# Editing an antibody against a Bacteriovorax lysozyme inhibitor domain

A valine in a β-strand, touched by two side chains of the starting antibody, marks this site on the C-type lysozyme inhibitor domain-containing protein of Bacteriovorax stolpii. Around it lie other nonpolar strand residues, acidic loops and a short helix. All structures and outcomes here are model predictions, not experimental results.

Target sequence: MLYMKTLMIIALFSFSLNAYSLEKYVCTTGNLKLEITVTEEPEGKFVHWILGLIKDESASLDGRGRWQKEVESDDAFSAYNEETAIAYKNKRAVFVNGTNLGDAILFPVCVAL

Starting antibody Fv: VH: EVQLQQSGAELVRPGALVKLSCKASGFDFTTNLIHWVKQRPEQGLELIGWILAVFAFEIYDPKFQDKASITADTSSNTAYLQLSSLTSEDTAVYYCARLRRDDGSYWGQGTTLTVSS VL: DIKMTQSPSSMSASLGESVTITCKASRDIGGYVSWYQQKPWKSPKTLIYYASKLSDGVPSRFSGSGSGQDYSLTISSLESDDTATYYCLQEKSIPGTFGSGTKLELK

Predicted complex (target, then binder):
């Protein structure tokens, strides 16, 4: 009788008119939230990410990169652009800003949507 | 007492493959980036790439994408640099490093690779 | 990616002098630069991070400055122990890029 309504996951802030969402994850640590959306686009499979505050949506960092399969796990993937990177593995994620490890943020809890 | 202990010097022939090791202690190996850096004789430092072992997540400088493979074994806290199709241009000292701002950088002692015909 | 143009490639200076080494990035890197010292036969060590912050244990005669594309390392009151090669590293774009290095010799 009671069920959660499944929202259709729609890609994204991509400029591609033919993009569609395959997977979406929400990861949290402290007051930070990392949203990860995997999309199929005409150029191939991509990952979009948004790093923000859980309770304040006015400040966020977003990125997009080509999806890359990670060989050590069935559910692992990564993506990067020139300035930021993410990886997802076994319901956990990491966000990396540049090459400096002080900007690496580990997300111990991710939930699939 | 952070330590990065690298494997011993290697002398190899052109076309061969080599795997260099870097054993970490004194910090959490799995959650810190481990960098690999090349230094040719009389040359500067070149960053090859890095690995974050907890995710098996590695990034390479594009010039090394087809030359180098970075891996890690979390059970032994060891990072590896594999170099393929070796030429004289690969003759260098190779460093592993943990580069952090707030408690300084830690570098291995370097591994000398000599590729000779 | 980001190219780092470091100058000069080498220099000589006397004890007690002040010297400045520069790095120019091919685009704005927002202060994401660090400076390394490598003495002969030794591994590099960090001097400066985030353009101007001293790493722990580094003498205050080392200082970093700059913004945008232009960054510099200044060594005041040179000591004989400062004979080394100095490198900048950009940390804005992944995986990072070293400058070509500056070899400093004391007369």
């Amino acid at each position: 009788m009671l069920y959660m309504k499944t929202l259709m996951i729609i890609a994204l802030f991509s400029f591609s008119l033919n993009a569609y969402s395959l997977e979406k994850y929400v990861c949290t640590t402290g007051n930070l939230k990392l949203e990860i959306t995997v999309t199929e686009e005409p150029e191939g499979k991509f990952v979009h990410w948004i790093l923000g505050l859980i309770k304040d949506e006015s400040a966020s960092l977003d990125g997009r990169g080509r999806w890359q399969k990670e060989v050590e796990s069935d559910d692992a993937f990564s993506a990067y652009n020139e300035e930021t990177a993410i990886a997802y593995k076994n319901k956990r994620a990491v966000f990396v800003n540049g090459t400096n490890l002080g900007d690496a943020i580990l997300f111990p809890v991710c939930v699939a949507l | 007492e952070v330590q990065l202990q690298q494997s011993g010097a290697e002398l190899v022939r052109p076309g061969a493959l080599v795997k260099l090791s870097c054993k970490a202690s004194g910090f959490d190996f799995t959650t810190n980036l481990i960098h690999w850096v090349k230094q040719r004789p009389e040359q500067g430092l070149e960053l090859i790439g890095w690995i974050l072992a907890v995710f098996a997540f590695e990034i390479y400088d594009p010039k090394f994408q087809d030359k180098a493979s970075i891996t890690a074994d979390t059970s032994s806290n060891t990072a590896y640099l594999q170099l393929s199709s070796l030429t004289s241009e690969d003759t260098a000292v190779y460093y592993c490093a943990r580069l952090r701002r707030d408690d300084g950088s830690y570098w291995g002692q370097g591994t000398t690779l000599t590729v000779s015909s | 990616d980001i190219k780092m143009t470091q100058s000069p490639s080498s220099m000589s200076a006397s004890l007690g002098e002040s010297v400045t080494i520069t790095c120019k990035a091919s685009r704005d890197i927002g202060g994401y630069v660090s400076w390394y010292q490598q003495k002969p036969w030794k591994s590099p060590k960090t001097l400066i991070y985030y353009a101007s912050k001293l790493s722990d244990g580094v003498p205050s005669r080392f200082s970093g400055s700059g913004s945008g594309q232009d960054y510099s390392l200044t060594i005041s009151s040179l000591e004989s122990d400062d004979t080394a090669t100095y490198y900048c590293l950009q940390e804005k774009s992944i995986p990072g890029t070293f400058g070509s290095g500056t070899k400093l010799e004391l007369k």

H: and L: mark the antibody's heavy and light chains, and unprefixed residues belong to the target. Numbering is sequential along each chain. Each candidate is compared with the parent, the best design so far.

## 1. H:T31Y + H:F55Q

H:T31 in CDR-H1 touches L106, while H:F55 in CDR-H2 covers A87, Y88, K89, R92, A93 and V94. The pair is predicted to weaken binding. The tyrosine still meets L106, but the glutamine keeps only A87 and V94. Reduced nonpolar coverage is a likely cause, though neither edit is isolated.

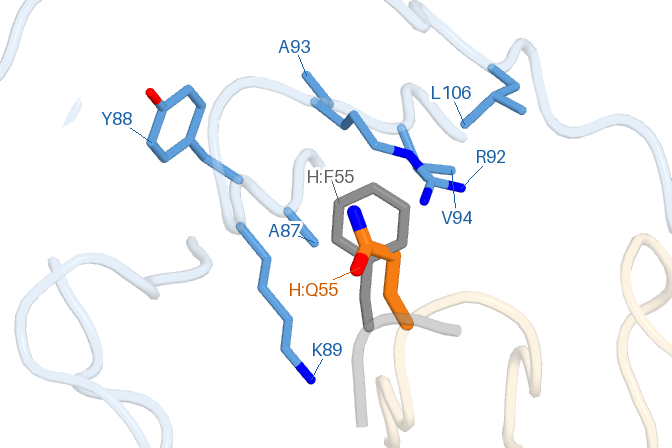
H:F55Q near A87, Y88 and V94, with the old side chain gray, the new one orange and target residues blue. Dashes in these pictures mark polar contacts in a single prediction; the description keeps to bonds found in a majority of the models.

## 2. L:K92Y

L:K92 in CDR-L3 only grazes E83 and G98. With tyrosine there, predicted affinity is much lower, and the model cannot place the antibody reliably. The faint original contacts explain little, but losing a positive charge near E83 or adding a rigid ring may matter.

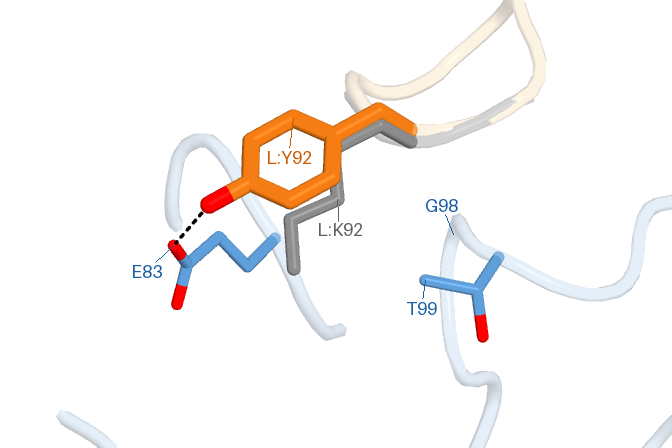
L:K92Y beside E83, G98 and T99.

## 3. H:F55P

Proline replaces the ring that lies across the strands from A87 to V94. This candidate is far less likely to bind, by the model, and has no dependable docked structure. Proline probably lacks the reach to cover this patch, and may also distort CDR-H2.

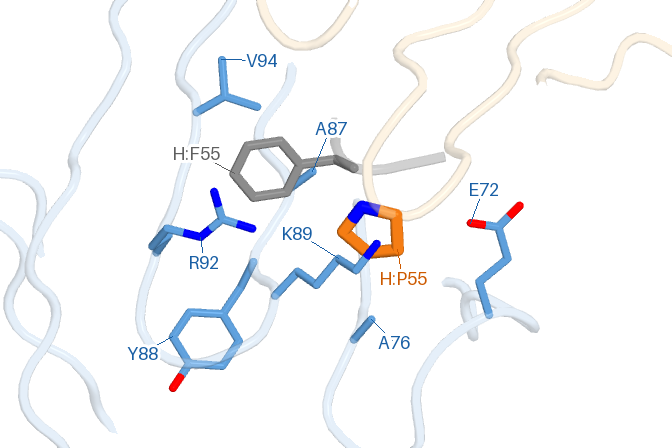
H:F55P laid onto the parent's pose, near A87, Y88 and V94.

## 4. H:L52R + L:I94L

H:L52 rests against V94. L:I94 touches E83, T84 and G98, and its backbone hydrogen-bonds to that of E82. Together the edits are predicted to be strongly deleterious, leaving the binding geometry uncertain. A long, charged arginine seems ill-suited to the surface at V94, but the leucine could also contribute.

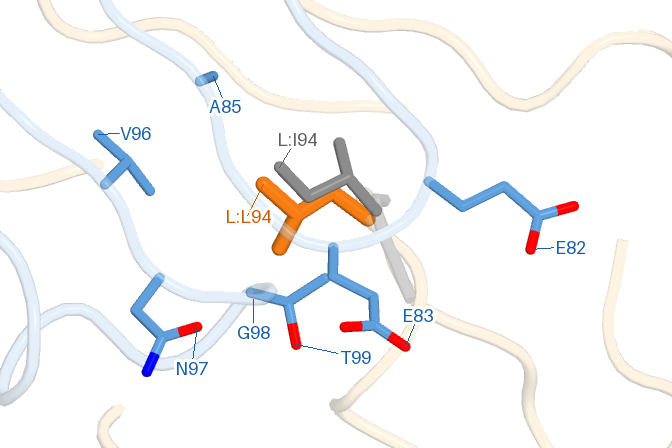
L:I94L laid onto the parent's pose, near E82, E83 and G98.

## 5. H:F55N

Asparagine takes the place of the phenylalanine over A87, Y88 and V94. Predicted affinity drops sharply, and no trustworthy complex emerges. A short, polar amide is probably a poor substitute for the broad hydrophobic contact.

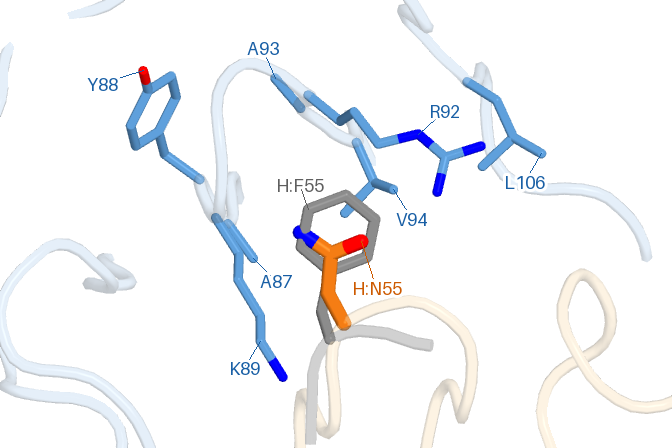
H:F55N near A87, Y88 and V94.

## 6. H:F55N + H:L99S

The same replacement over the strands is joined by an edit to H:L99, a CDR-H3 residue that brushes L101. The combination is predicted to weaken binding greatly. Placement is again unreliable. Since H:F55N alone does this, little can be learned about the serine.

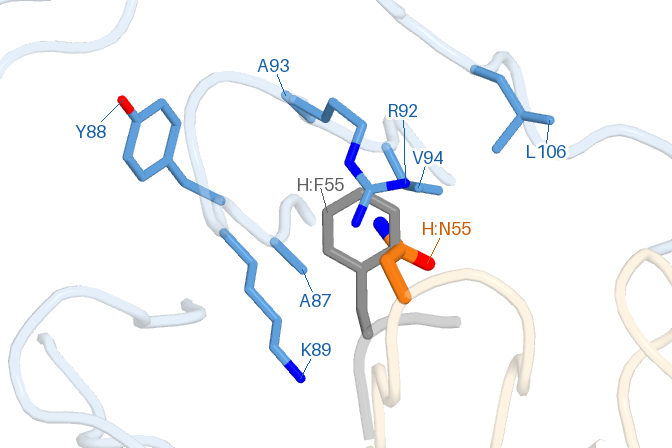
H:F55N, from the double edit, near A87, R92 and V94.

## 7. H:F55N + L:E91T + L:I94L

Besides removing the ring from the strands, this candidate alters L:E91 and L:I94, which make backbone-to-backbone hydrogen bonds with T99 and E82, respectively. By the model, it is much less likely to bind. No convincing arrangement is found, and H:F55N may mask whatever the light-chain edits do.

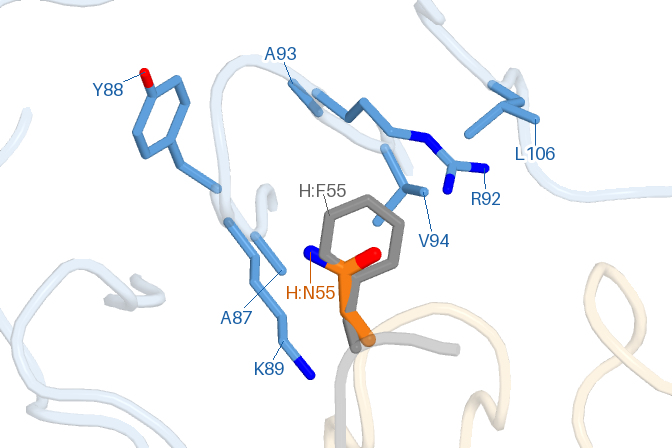
H:F55N, from the triple edit, near A87, Y88 and V94.

## 8. L:G96D

L:G96 in CDR-L3 has no consistent contact with the target. Aspartate is predicted to be highly deleterious, and the docking becomes uncertain. Contacts do not explain this; the loop may need glycine's small size or backbone freedom.

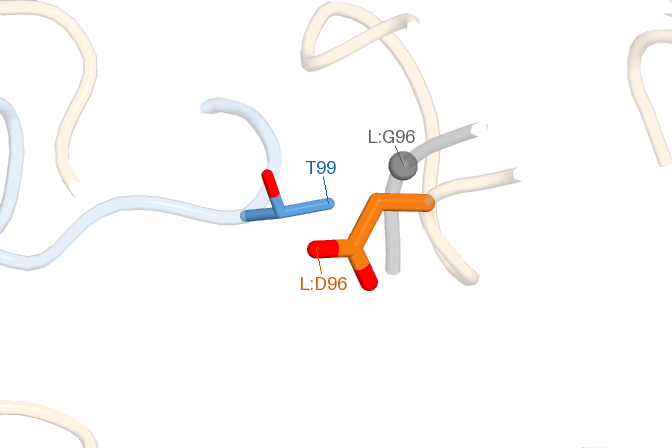
L:G96D near T99.

## 9. H:R101Y + L:I94N

H:R101 in CDR-H3 hydrogen-bonds to N100 and forms a salt bridge with D103, while L:I94 lies against E83, T84 and G98. Predicted affinity is far lower. The model settles on no clear complex. Losing either the positive charge or the isoleucine's nonpolar bulk could be responsible.

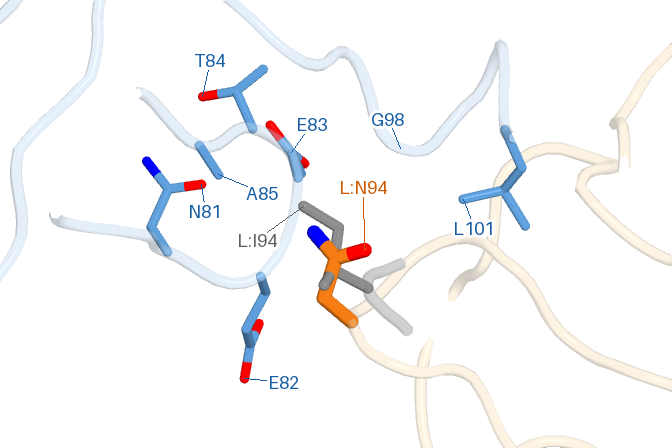
L:I94N near E82, E83, T84 and G98.

## 10. H:F57L + L:E91T

H:F57 in CDR-H2 contacts S78, A85, I86 and A87, and L:E91 bonds to T99 through its backbone. These edits are predicted to strengthen binding, and the candidate becomes the parent.

The leucine keeps A85 and A87, while the threonine makes no stable contact. H:I59 gains A85, H:R101 hydrogen-bonds to the G98 backbone, and H:E58 no longer sits near the like-charged E70. A closer fit with less repulsion may explain the gain, which cannot be assigned to either edit.

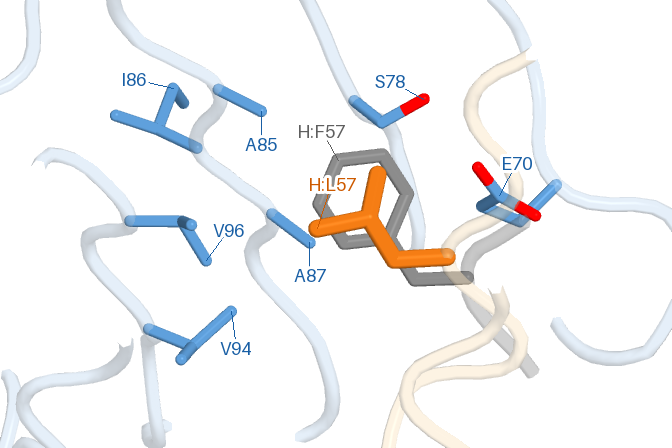
H:F57L near S78, A85, I86 and A87.

## 11. H:A56P + H:I59P

In CDR-H2, H:A56 skims E70, and H:I59 touches Y80 and A85. The candidate is less likely to bind, by the model. The prolines contact E70 and Y80, respectively, but the antibody shifts toward contacts with T99. H:I59's contact with A85 is lost, as are those of H:W50 with V96 and H:T31 with L106. The prolines may constrain the loop in a less suitable shape.

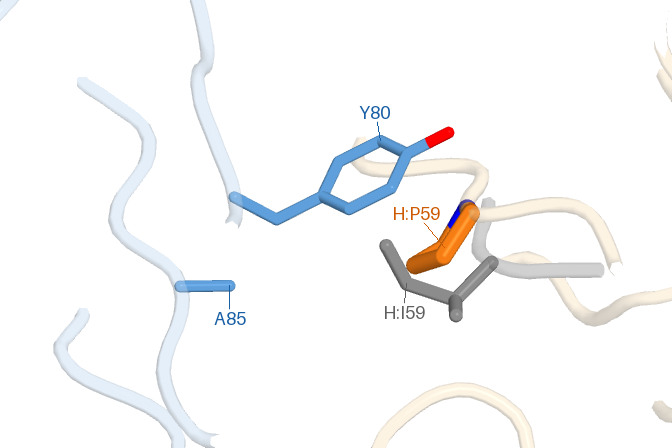
H:I59P near Y80 and A85.

## 12. H:L52V

In this parent, H:L52 touches V94 and A104. Shortening it to valine is predicted to be beneficial, and the edit is carried forward.

The valine keeps only A104, but CDR-H1 engages differently. H:T31 trades L106 for a backbone hydrogen bond with A104, H:N32 bonds to D103, and H:L33 reaches V96. The smaller side chain plausibly lets that loop settle closer, outweighing a lost salt bridge between L:R27 and E83.

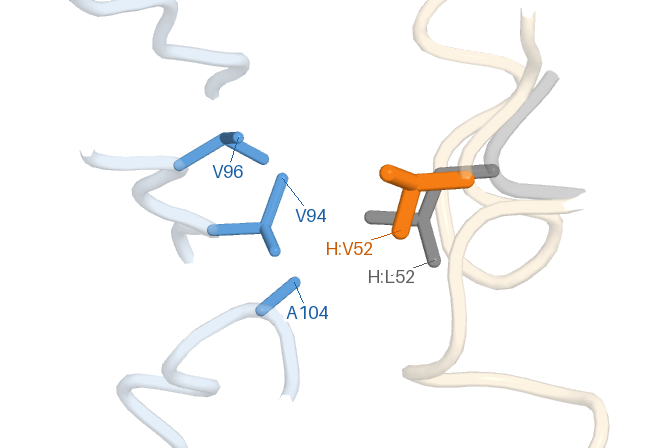
H:L52V near V94, V96 and A104.

## 13. H:F55S + L:K92Q

H:F55 now reaches L106 as well as its usual patch, and L:K92 forms a salt bridge with E83. Predicted affinity falls steeply. Serine retains only V94, and glutamine offers E83 a hydrogen bond without the charge. Both losses could contribute.

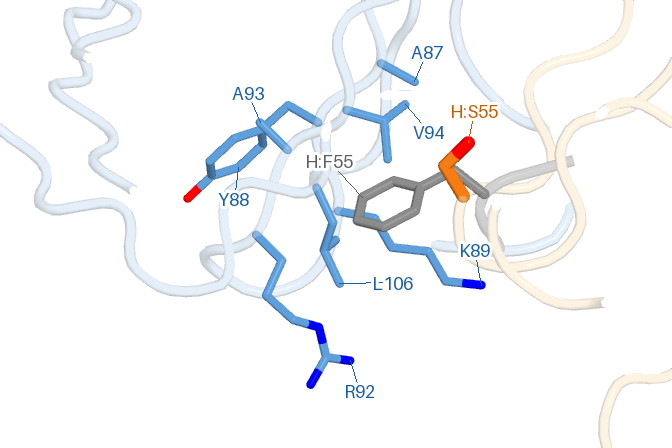
H:F55S near A87, Y88, V94 and L106.

## 14. H:A56S + H:D102N

H:A56 is at the edge of contact with E70, and H:D102 in CDR-H3 has no regular partner on the target. Predicted affinity is higher, so this becomes the parent.

Neither new side chain adds a contact. Elsewhere, L:T91 meets T99 and hydrogen-bonds to its backbone, while the H:N32 bond to D103 disappears. Removing a negative charge may suit this acidic site, but the cause remains unclear.

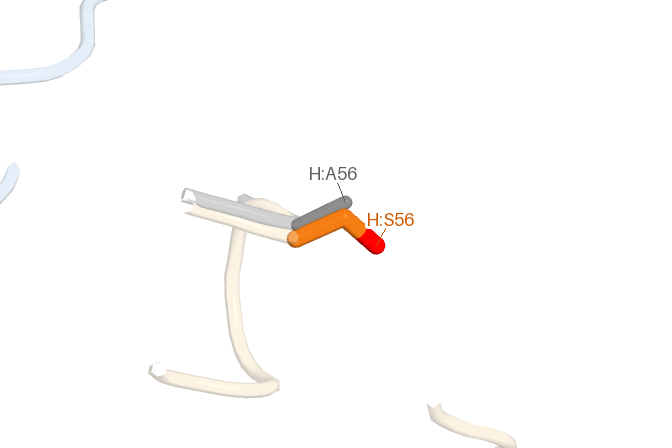
H:A56S, with no target residue close enough to be drawn.

## 15. H:F55K + H:L57I

H:F55 spans its patch from A87 to V94, next to H:L57 on A85, I86 and A87. The model predicts that these edits severely weaken binding, and it yields no credible complex. Lysine brings positive charge toward K89 and R92 and probably covers the patch poorly, although isoleucine's different branching may also hurt.

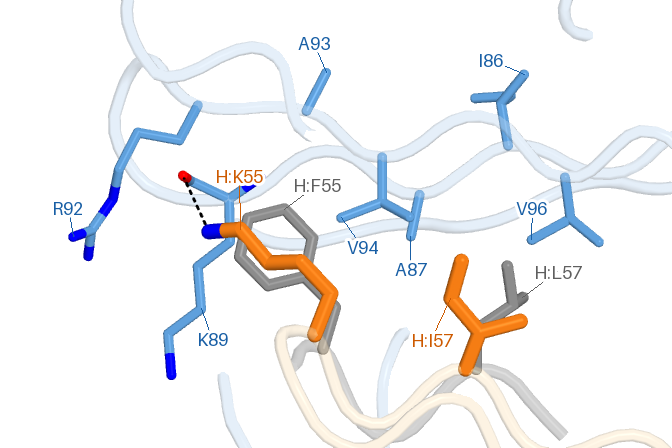
H:F55K + H:L57I near I86, A87, K89, R92 and V94.

## 16. H:T31I + H:F55L + H:E58I

H:T31 shares a backbone hydrogen bond with A104, H:F55 covers the strands, and H:E58 has no lasting target contact. The candidate is more likely to bind, by the model, and is the new parent.

H:I31 keeps the bond and adds contact with D103. H:L55 holds the ring's patch except for K89, and H:I58 stays clear of the target. Nearby, H:V54 gains L106, and H:L57 gains V94 and V96. Better nonpolar packing and one less negative charge may both help. No edit is isolated, but an aromatic ring at H:55 appears dispensable.

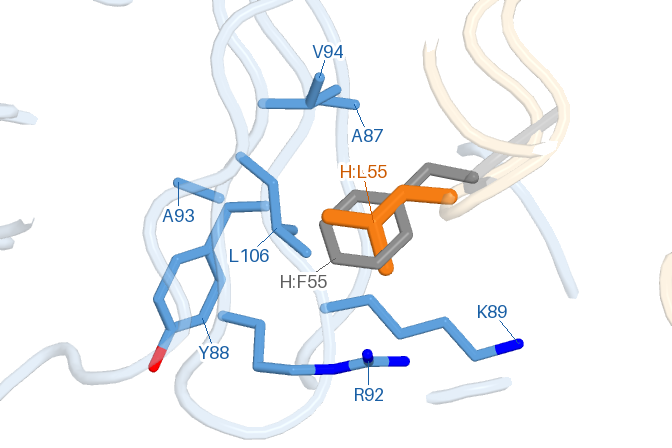
H:F55L near A87, Y88, R92, A93 and V94.

## 17. H:L57D + L:Y32F + L:S93M

H:L57 lies against A85, I86, A87, V94 and V96. L:Y32 in CDR-L1 touches T99, and L:S93 in CDR-L3 touches E82. The set is predicted to be strongly deleterious, with no reliable placement on the target. Burying aspartate against nonpolar strands is the likeliest cause, though the light-chain edits are not tested separately.

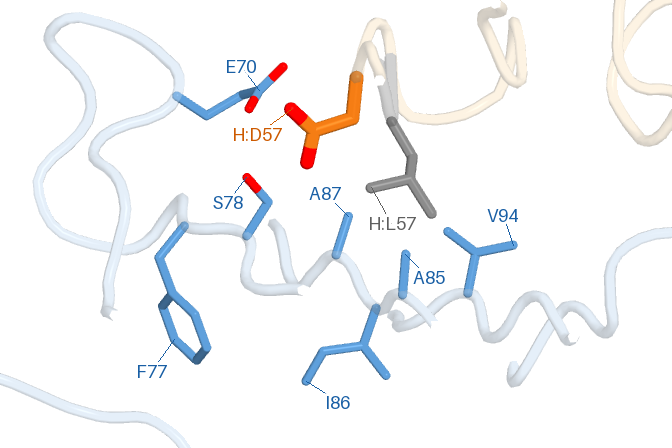
H:L57D laid onto the parent's pose, near A85, I86, A87 and V94.

## The resulting design

Candidate 16 is the best overall, with a confidently modelled interface and much higher predicted affinity than the start. It carries H:T31I + H:L52V + H:F55L + H:A56S + H:F57L + H:E58I + H:D102N + L:E91T.

Final sequence: VH: EVQLQQSGAELVRPGALVKLSCKASGFDFTINLIHWVKQRPEQGLELIGWIVAVLSLIIYDPKFQDKASITADTSSNTAYLQLSSLTSEDTAVYYCARLRRNDGSYWGQGTTLTVSS VL: DIKMTQSPSSMSASLGESVTITCKASRDIGGYVSWYQQKPWKSPKTLIYYASKLSDGVPSRFSGSGSGQDYSLTISSLESDDTATYYCLQTKSIPGTFGSGTKLELK

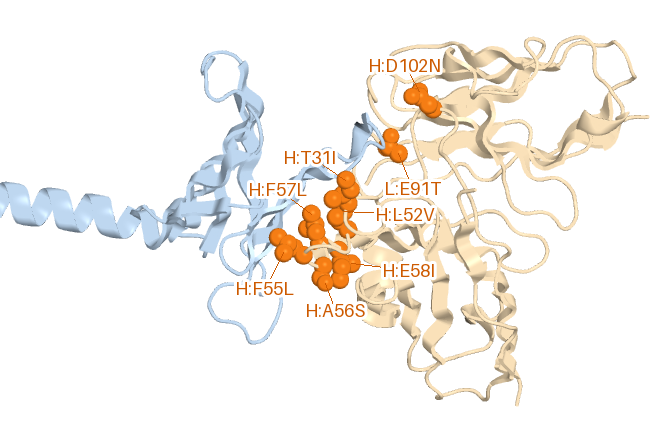
The whole final complex, with the target pale blue, the antibody pale orange and side chains that differ from the start as orange spheres.

## What this target wants

The predictions favor a nonpolar CDR-H2 across the target's strands. H:55 needs a sizeable hydrophobic side chain, leucine or phenylalanine, over A87, Y88 and V94. Leucine at H:57 covers the adjoining patch from A85 to V96, and compact valine is preferred to leucine at H:52. H:L33 and H:W50 meet V96, while H:I59 meets Y80 and A85.

At the acidic rim, the favored design pairs H:R100 with D103, L:R27 with E82 and L:K92 with E83. Backbone hydrogen bonds link H:I31 to A104 and L:I94 to E82, and L:T91 bonds to the T99 backbone.

The predictions argue against polar residues or proline at H:55, tyrosine at L:92 and aspartate at L:96. With less certainty, because these edits come only in combinations, they also disfavor charge at H:52 or H:57, prolines at H:56 and H:59, and replacing H:R101 or L:I94.